Reshaping a minibinder against thioredoxin

A helix-borne phenylalanine was the landmark of this site on the target, thiol reductase thioredoxin. Beside it ran a loop with accessible backbone, and beyond that lay a helical stretch rich in acidic residues.

Target sequence: MRRVTIKNFWSYDSDECNIQIPIIKDLEEIFKGRVVFENINAEENKEEVERYGIKEFPTIIVECNGREKERFIGLTQELFLKKAIERALSECQ

Starting binder, 63 residues: MTKREQYAIFNREFKKLERALLREFREIRREKGGSPEFNLAFYRAFRAVKRALEALVEEYVNQ

This is the structural model for those sequences.
């Protein structure tokens, strides 16, 4: 079983996060049924934030079968996320 | 130079532009006051500009 997951770690009162979340939702529609998207609020998920070592928001993690493949710190454009997801889909064994 | 390397360069430069735009937006909001309507207008304009730049990058890298 091969599963690509995108985790968007976001925080309240962040302009960057407010810009990032709609981008993630557009990607979720493009990759519907092929990629799992999780939008993870930092204030409500402090243990997961600590476990992943998240120090800035937004931080977007691309995983293959639960293993981190790429990490994007800060506001990240749709183009670059789309390319990262495509690479993960191609390379996930 | 590979396509991956070209995208990495553009991503790096786009981050600089984004930081500059957000700084100007925050300065205006601080000086003139903000609102949900002002924030939304900026976020929408920001995304439109970024989509145009992404289209130019795709055309350049894949010419």
């Amino acid at each position: 079983m091969r599963r690509v997951t995108i985790k968007n770690f976001w925080s309240y009162d962040s302009d960057e996060c407010n810009i990032q979340i709609p981008i993630i939702k557009d990607l979720e529609e493009i990759f519907k049924g092929r990629v799992v998207f999780e939008n993870i609020n930092a204030e409500e998920n402090k243990e997961e934030v600590e476990r992943y070592g998240i120090k800035e928001f937004p931080t977007i993690i691309v995983e293959c079968n639960g293993r981190e493949k790429e990490r994007f710190i800060g506001l990240t454009q749709e183009l670059f996320l789309k390319k990262a997801i495509e690479r993960a889909l191609s390379e996930c064994q | 130079m590979t396509k991956r390397e070209q995208y990495a360069i553009f991503n790096r430069e786009f981050k600089k532009l984004e930081r500059a735009l957000l700084r100007e937006f925050r300065e205006i909001r601080r000086e003139k006051g903000g609102s949900p309507e002002f924030n939304l207008a900026f976020y929408r304009a920001f995304r439109a500009v970024k989509r145009a730049l992404e289209a130019l990058v795709e055309e350049y890298v894949n010419q």

All structures and outcomes here were computed predictions, plausible but never checked by experiment.

Two binder helices formed the interface. The first covered target Phe80 and the loop around target Leu75, while the second reached target Ile19, Asp26 and Leu79. Each mutant was made from the baseline, meaning the best design so far, and compared with it. Residues below belong to the binder unless assigned to the target.

Phe14Leu and Glu18Lys replaced a ring resting on target Phe80 and a glutamate that touched target Leu75 and hydrogen-bonded to target Gln77. The mutant was far inferior by the score. No reliable complex emerged, possibly because of lost aromatic packing, the reversed charge, or both.

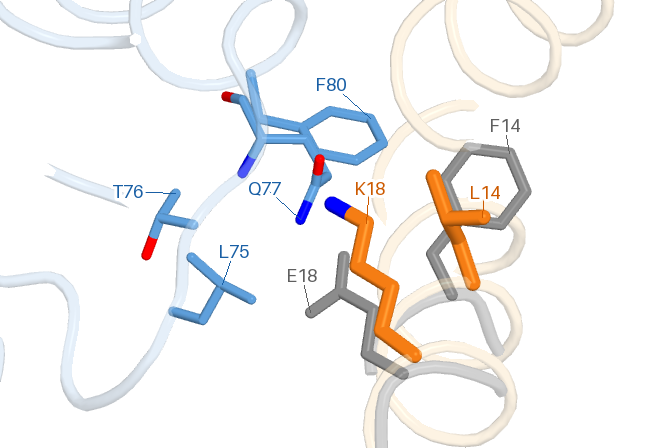
Glu18Lys and Phe14Leu are overlaid on the earlier pose, with old side chains gray, new ones orange, and target Leu75, Gln77 and Phe80 blue. Throughout, dashed lines are the polar contacts of just the one model drawn; a bond that most other predictions lack is treated as absent in the text.

Lys15Gln changed a hydrogen-bond partner of the target's Leu75 backbone, and Phe46Leu shrank a side chain lying against target Ile19 and Leu75. This pair was superior by the score and became the baseline. Gln15 bonded to the backbone of both target Ile73 and Leu75, Leu46 only grazed target Ile19, and Phe10 now reached target Phe80. An amide can both donate and accept hydrogen bonds, which may suit an exposed loop, though neither replacement was tested alone.

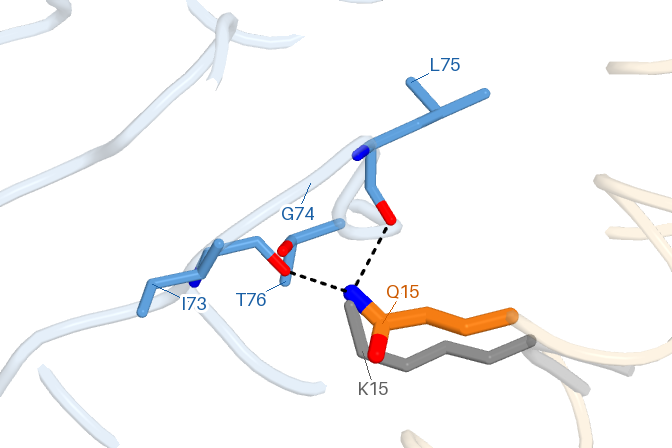
Lys15Gln is shown beside the target loop from Ile73 to Thr76.

Arg47Leu and Glu58Asn removed salt bridges, the former to target Asp26 and Glu78, the latter to target Lys83. By the score, the result was far inferior. The binder could not be placed with confidence, suggesting that at least one of these charges mattered.

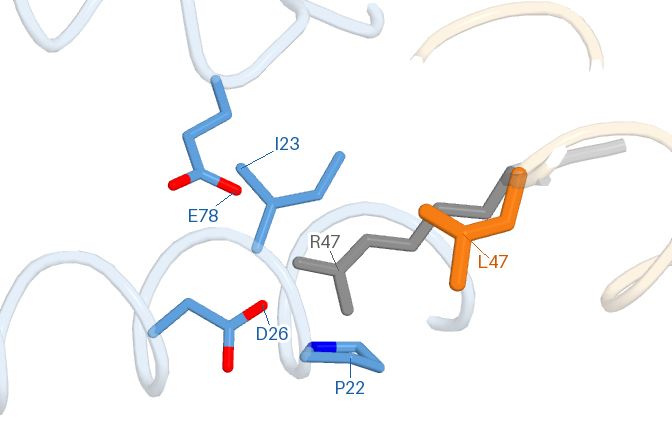
Arg47Leu appears with target Ile23, Asp26 and Glu78.

Gln15Val took away the amide bonded to the target loop, while Arg26Leu removed an arginine paired with target Asp15 and Glu16. The mutant proved far inferior. Its docking was uncertain, perhaps because hydrocarbon side chains could supply neither polar interaction.

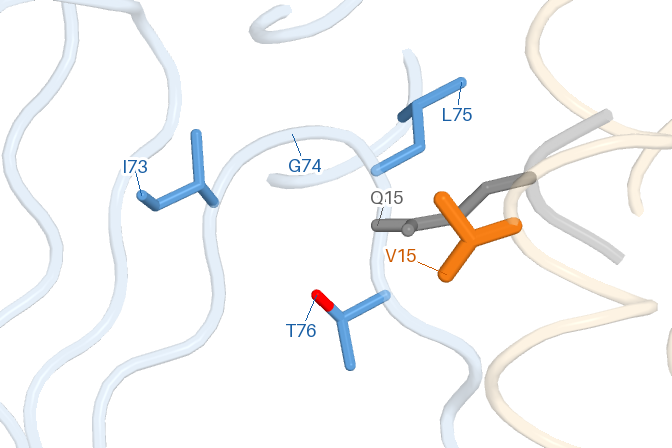
Gln15Val is drawn against target Ile73 through Thr76.

Glu18Pro altered the contact with target Leu75 and Gln77, and Arg29Val removed a salt bridge to target Asp15. The score rated this far inferior. No dependable arrangement was found; proline lacks a backbone NH and may have disturbed the first helix.

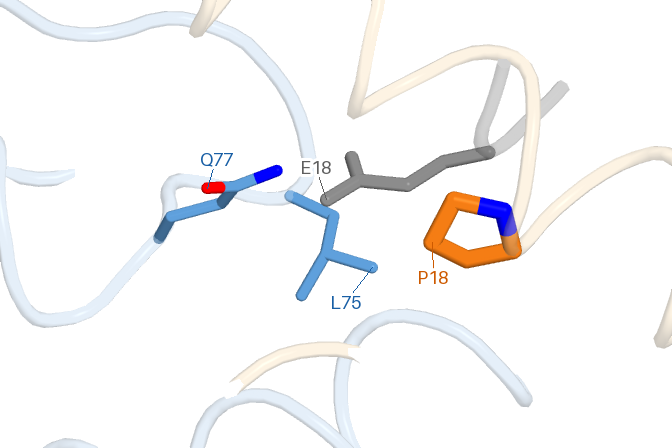
Glu18Pro is shown near target Leu75 and Gln77.

Arg26Glu and Arg47Glu reversed the charges facing target Asp15, Glu16, Asp26 and Glu78. This combination was far inferior and had no settled position. Repulsion from the target's carboxylates was the likely cause.

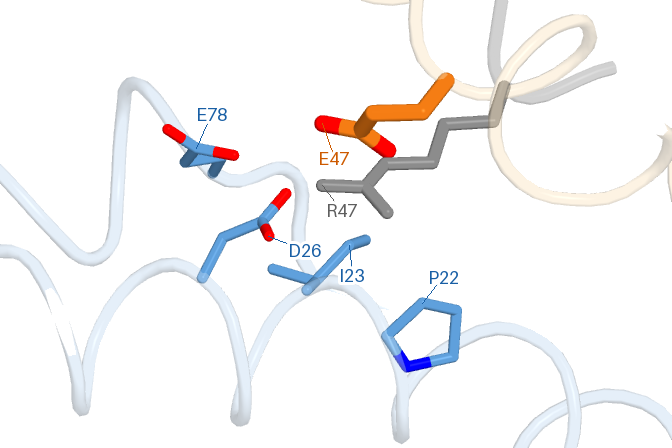
Arg47Glu is pictured among target Ile23, Asp26 and Glu78.

Gln15Met and Glu54Leu replaced side chains that hydrogen-bonded to target backbone, Gln15 at the loop and Glu54 at target Glu78 and Leu79. The outcome was far inferior by the score, with no trustworthy complex. Those backbone groups may have been left without good partners.

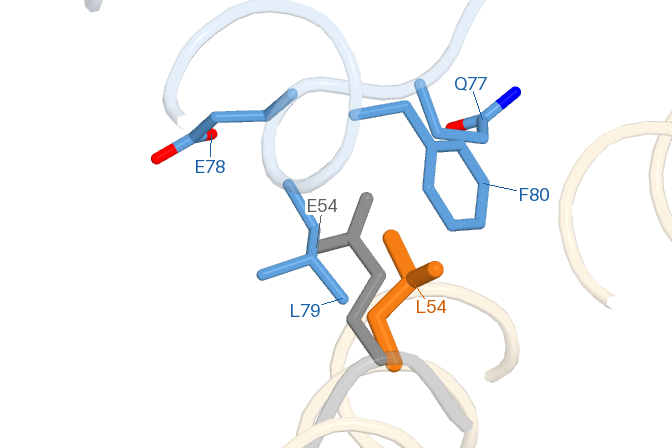
Glu54Leu appears beside target Gln77 through Phe80.

Arg4Gln neutralized a positive charge lying against target Arg87, and Glu18Lys changed the partner of target Gln77. Together they were far inferior, and the binder's placement was unresolved. Any relief of repulsion was apparently outweighed, plausibly by the lysine.

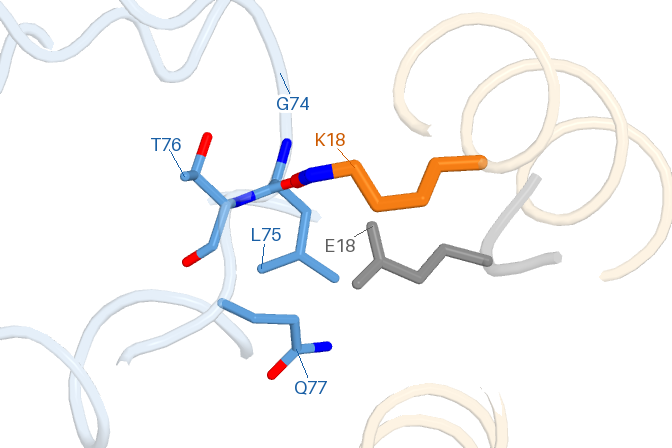
Glu18Lys is drawn with target Gly74 through Gln77.

Glu18Leu and Arg26Phe put hydrophobic groups in place of a hydrogen bond to target Gln77 and salt bridges to target Asp15 and Glu16. The mutant scored as far inferior. It lacked a convincing fit, consistent with those target residues preferring polar partners.

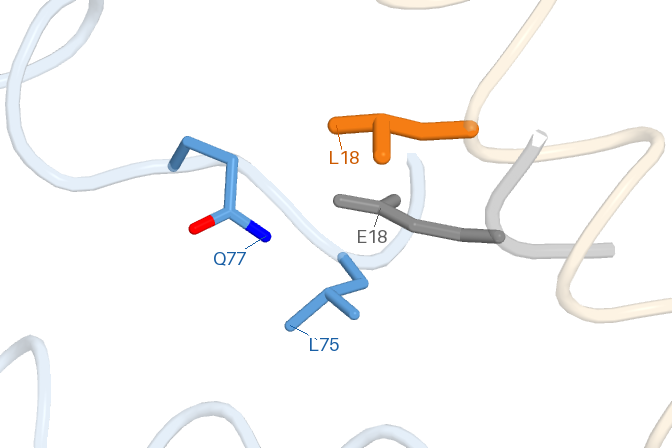
Glu18Leu is shown with target Leu75 and Gln77.

Phe10Met and Asn11Ile changed neighbors that both leaned on target Phe80. By the score they were far inferior, and no clear binding mode appeared. Shape may have counted for more than hydrophobicity around that ring.

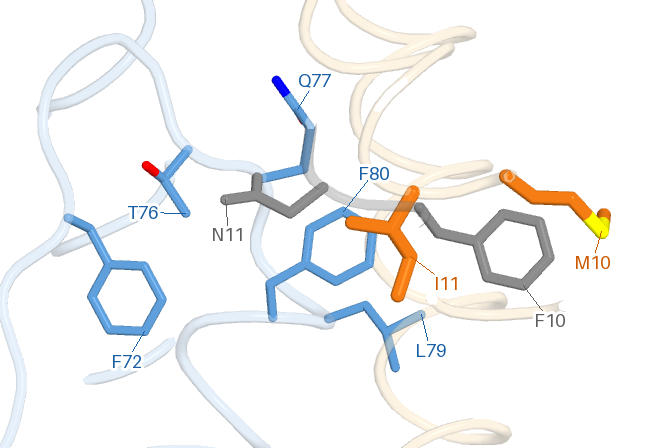
Asn11Ile and Phe10Met are overlaid on the earlier pose near target Phe72, Leu79 and Phe80.

Tyr7Met removed a ring lying across target Leu79, Phe80 and Lys83, while Tyr43Phe deleted a hydroxyl bonded to target Asp15. This mutant was far inferior. With no reliable structure, either the lost packing or the lost hydrogen bond could have been responsible.

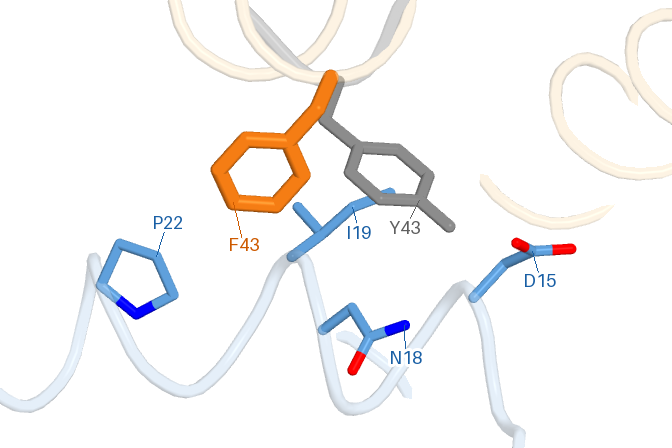
Tyr43Phe is overlaid on the earlier pose beside target Asp15, Asn18 and Ile19.

Lys50Met removed the charge from a side chain touching target Gln77, and Glu54Asp shortened the acid bonded to the backbone of target Glu78 and Leu79. Far superior by the score, the pair was carried into the baseline. Met50 still touched target Gln77, Asp54 kept the bond to target Leu79, and Leu46 and Glu58 settled against target Ile19 and Leu79, respectively. The shorter acid may have capped the start of the target helix with less flexibility, while methionine may have been easier to bury than lysine. Their contributions could not be separated.

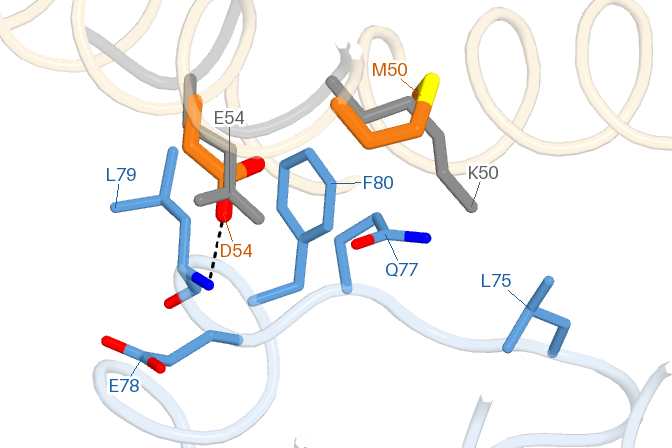
Glu54Asp and Lys50Met appear with target Leu75, Gln77, Glu78 and Leu79.

Asp54Tyr and Glu58Met replaced the acids engaging the target's Leu79 backbone and Lys83 side chain. The result was far inferior and could not be docked reliably. Tyrosine was probably a poor helix cap, and methionine could form no salt bridge.

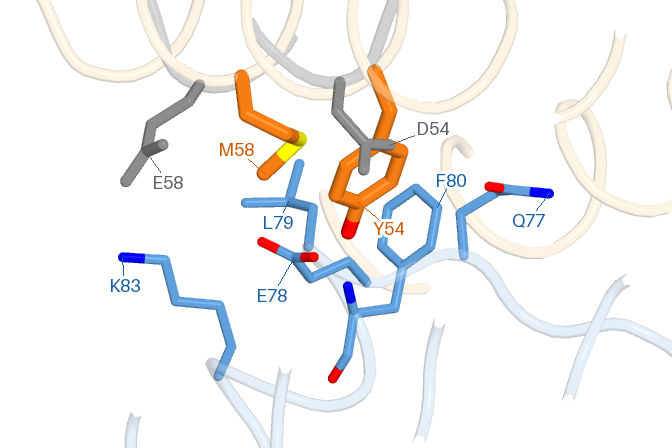
Asp54Tyr and Glu58Met are overlaid on the earlier pose near target Glu78, Leu79 and Lys83.

Phe25Met changed a residue that only brushed target Asp15, and Arg26His replaced the arginine bridging target Asp15 and Glu16. The score marked this far inferior, and the complex was ill defined. Histidine, shorter and mostly neutral, probably could not stand in for arginine.

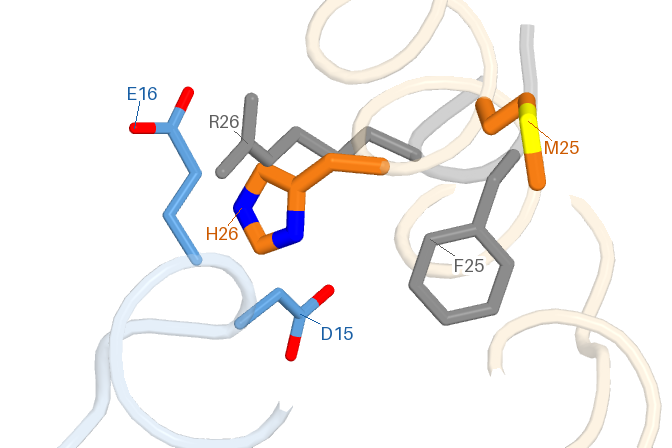
Arg26His and Phe25Met are shown with target Asp15 and Glu16.

Tyr7Asp replaced the ring on target Leu79, Phe80 and Lys83, and Met50Asn changed the contact with target Gln77. This mutant was far inferior by the score. Asp7 formed a salt bridge with target Lys83 but left target Leu79, and Asn50 hydrogen-bonded to target Gln77. Meanwhile Glu58 lost its salt bridge and Glu18 its hydrogen bond, so the new polar contacts seemingly just displaced existing ones while sacrificing packing.

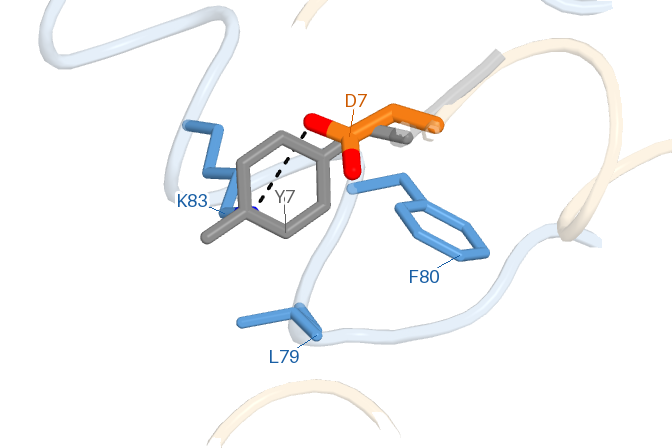
Tyr7Asp is drawn beside target Leu79, Phe80 and Lys83.

Glu18Pro, at the contact with target Leu75 and Gln77, was combined with Leu46Lys, at the contact with target Ile19. The pair came out far inferior, without a credible placement. A distorted helix or a charge against a hydrophobic patch could explain it.

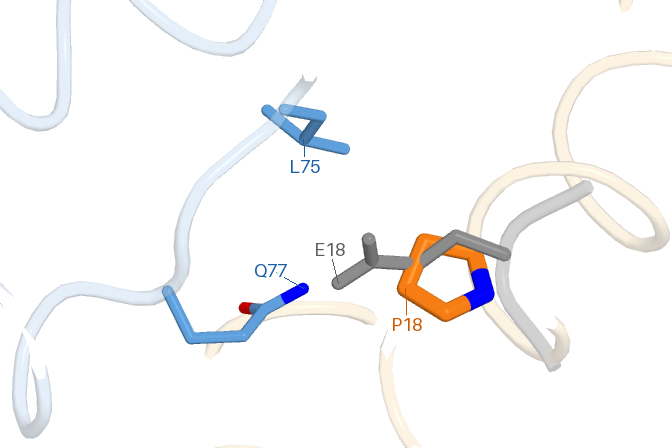
Glu18Pro appears alongside target Leu75 and Gln77.

Glu18His changed that same partner of target Leu75 and Gln77, while Arg44Ala trimmed a residue with no consistent target contact. The score was essentially unchanged, and the baseline stayed. His18 hydrogen-bonded to target Gln77 and the target's Leu75 backbone, suggesting that a neutral polar group could serve here. Losses elsewhere, including the Arg47 bridge to target Asp26, may have offset the gains.

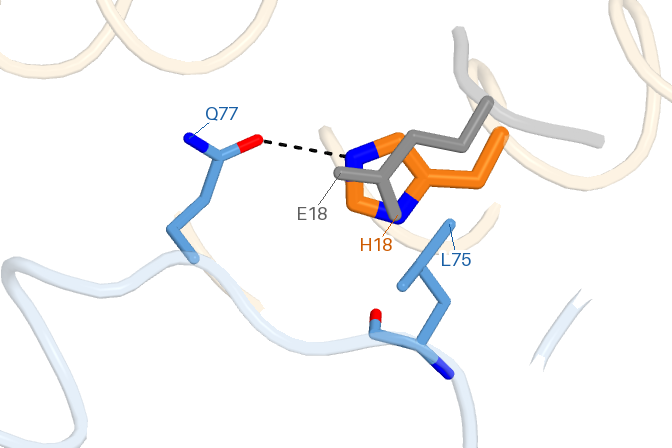
Glu18His is pictured with target Leu75 and Gln77.

Arg4Glu reversed a charge that paired with target Glu70 but sat near target Arg87, and Asn11Ser shortened a residue on target Phe80. The mutant was about level with the baseline and was not kept. Glu4 paired with target Arg87, apparently trading one salt bridge for another, and Ser11 still touched the ring.

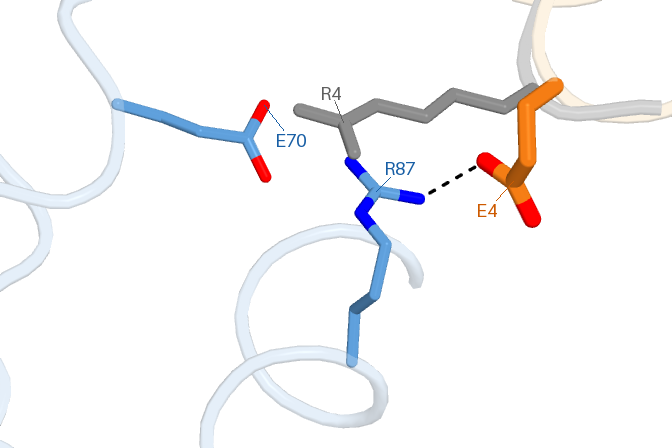
Arg4Glu is shown with target Glu70 and Arg87.

Tyr7Phe removed the hydroxyl from the ring on target Leu79, Phe80 and Lys83, and Arg29Tyr replaced a salt-bridge partner of target Asp15. By the score this was far inferior, with no secure docking. The lost charge seemed a likely cause, though the hydroxyl may also have mattered.

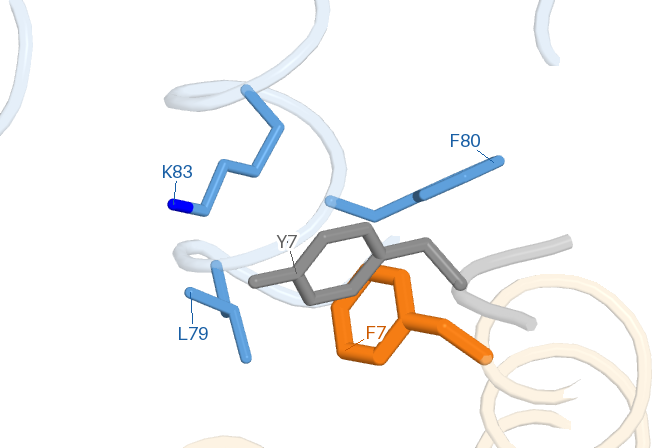
Tyr7Phe is drawn near target Leu79, Phe80 and Lys83.

The best design carried Lys15Gln, Phe46Leu, Lys50Met and Glu54Asp. It was far superior to the start by the score, and its interface was predicted with confidence.

Final sequence: MTKREQYAIFNREFQKLERALLREFREIRREKGGSPEFNLAFYRALRAVMRALDALVEEYVNQ

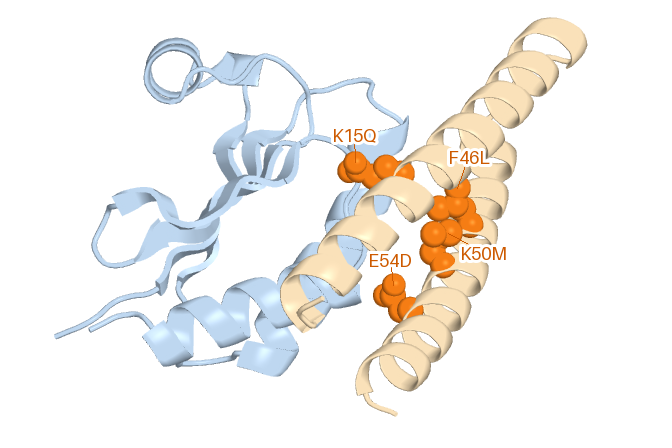
The whole final complex shows the target in pale blue and the binder in pale orange, with side chains changed from the start as orange spheres.

The predictions favored a binder that met the target's exposed backbone and Gln77 with well-fitted polar groups: glutamine at 15, aspartate at 54, and glutamate or histidine at 18. Around these they favored Tyr7, Phe10 and Phe14 on target Phe80, a small polar residue at 11, Leu46 on target Ile19 and Met50 on target Gln77. The target's acids were best served by arginines at 26, 29 and 47 and the Tyr43 hydroxyl, and target Lys83 by Glu58. Positions 4 and 44 looked tolerant. Because replacements came in pairs, each preference remained an inference. The predictions disfavored proline within the first helix, loss of the aromatic cluster, removal of those arginines, and hydrophobic substitutes for the hydrogen-bonding side chains.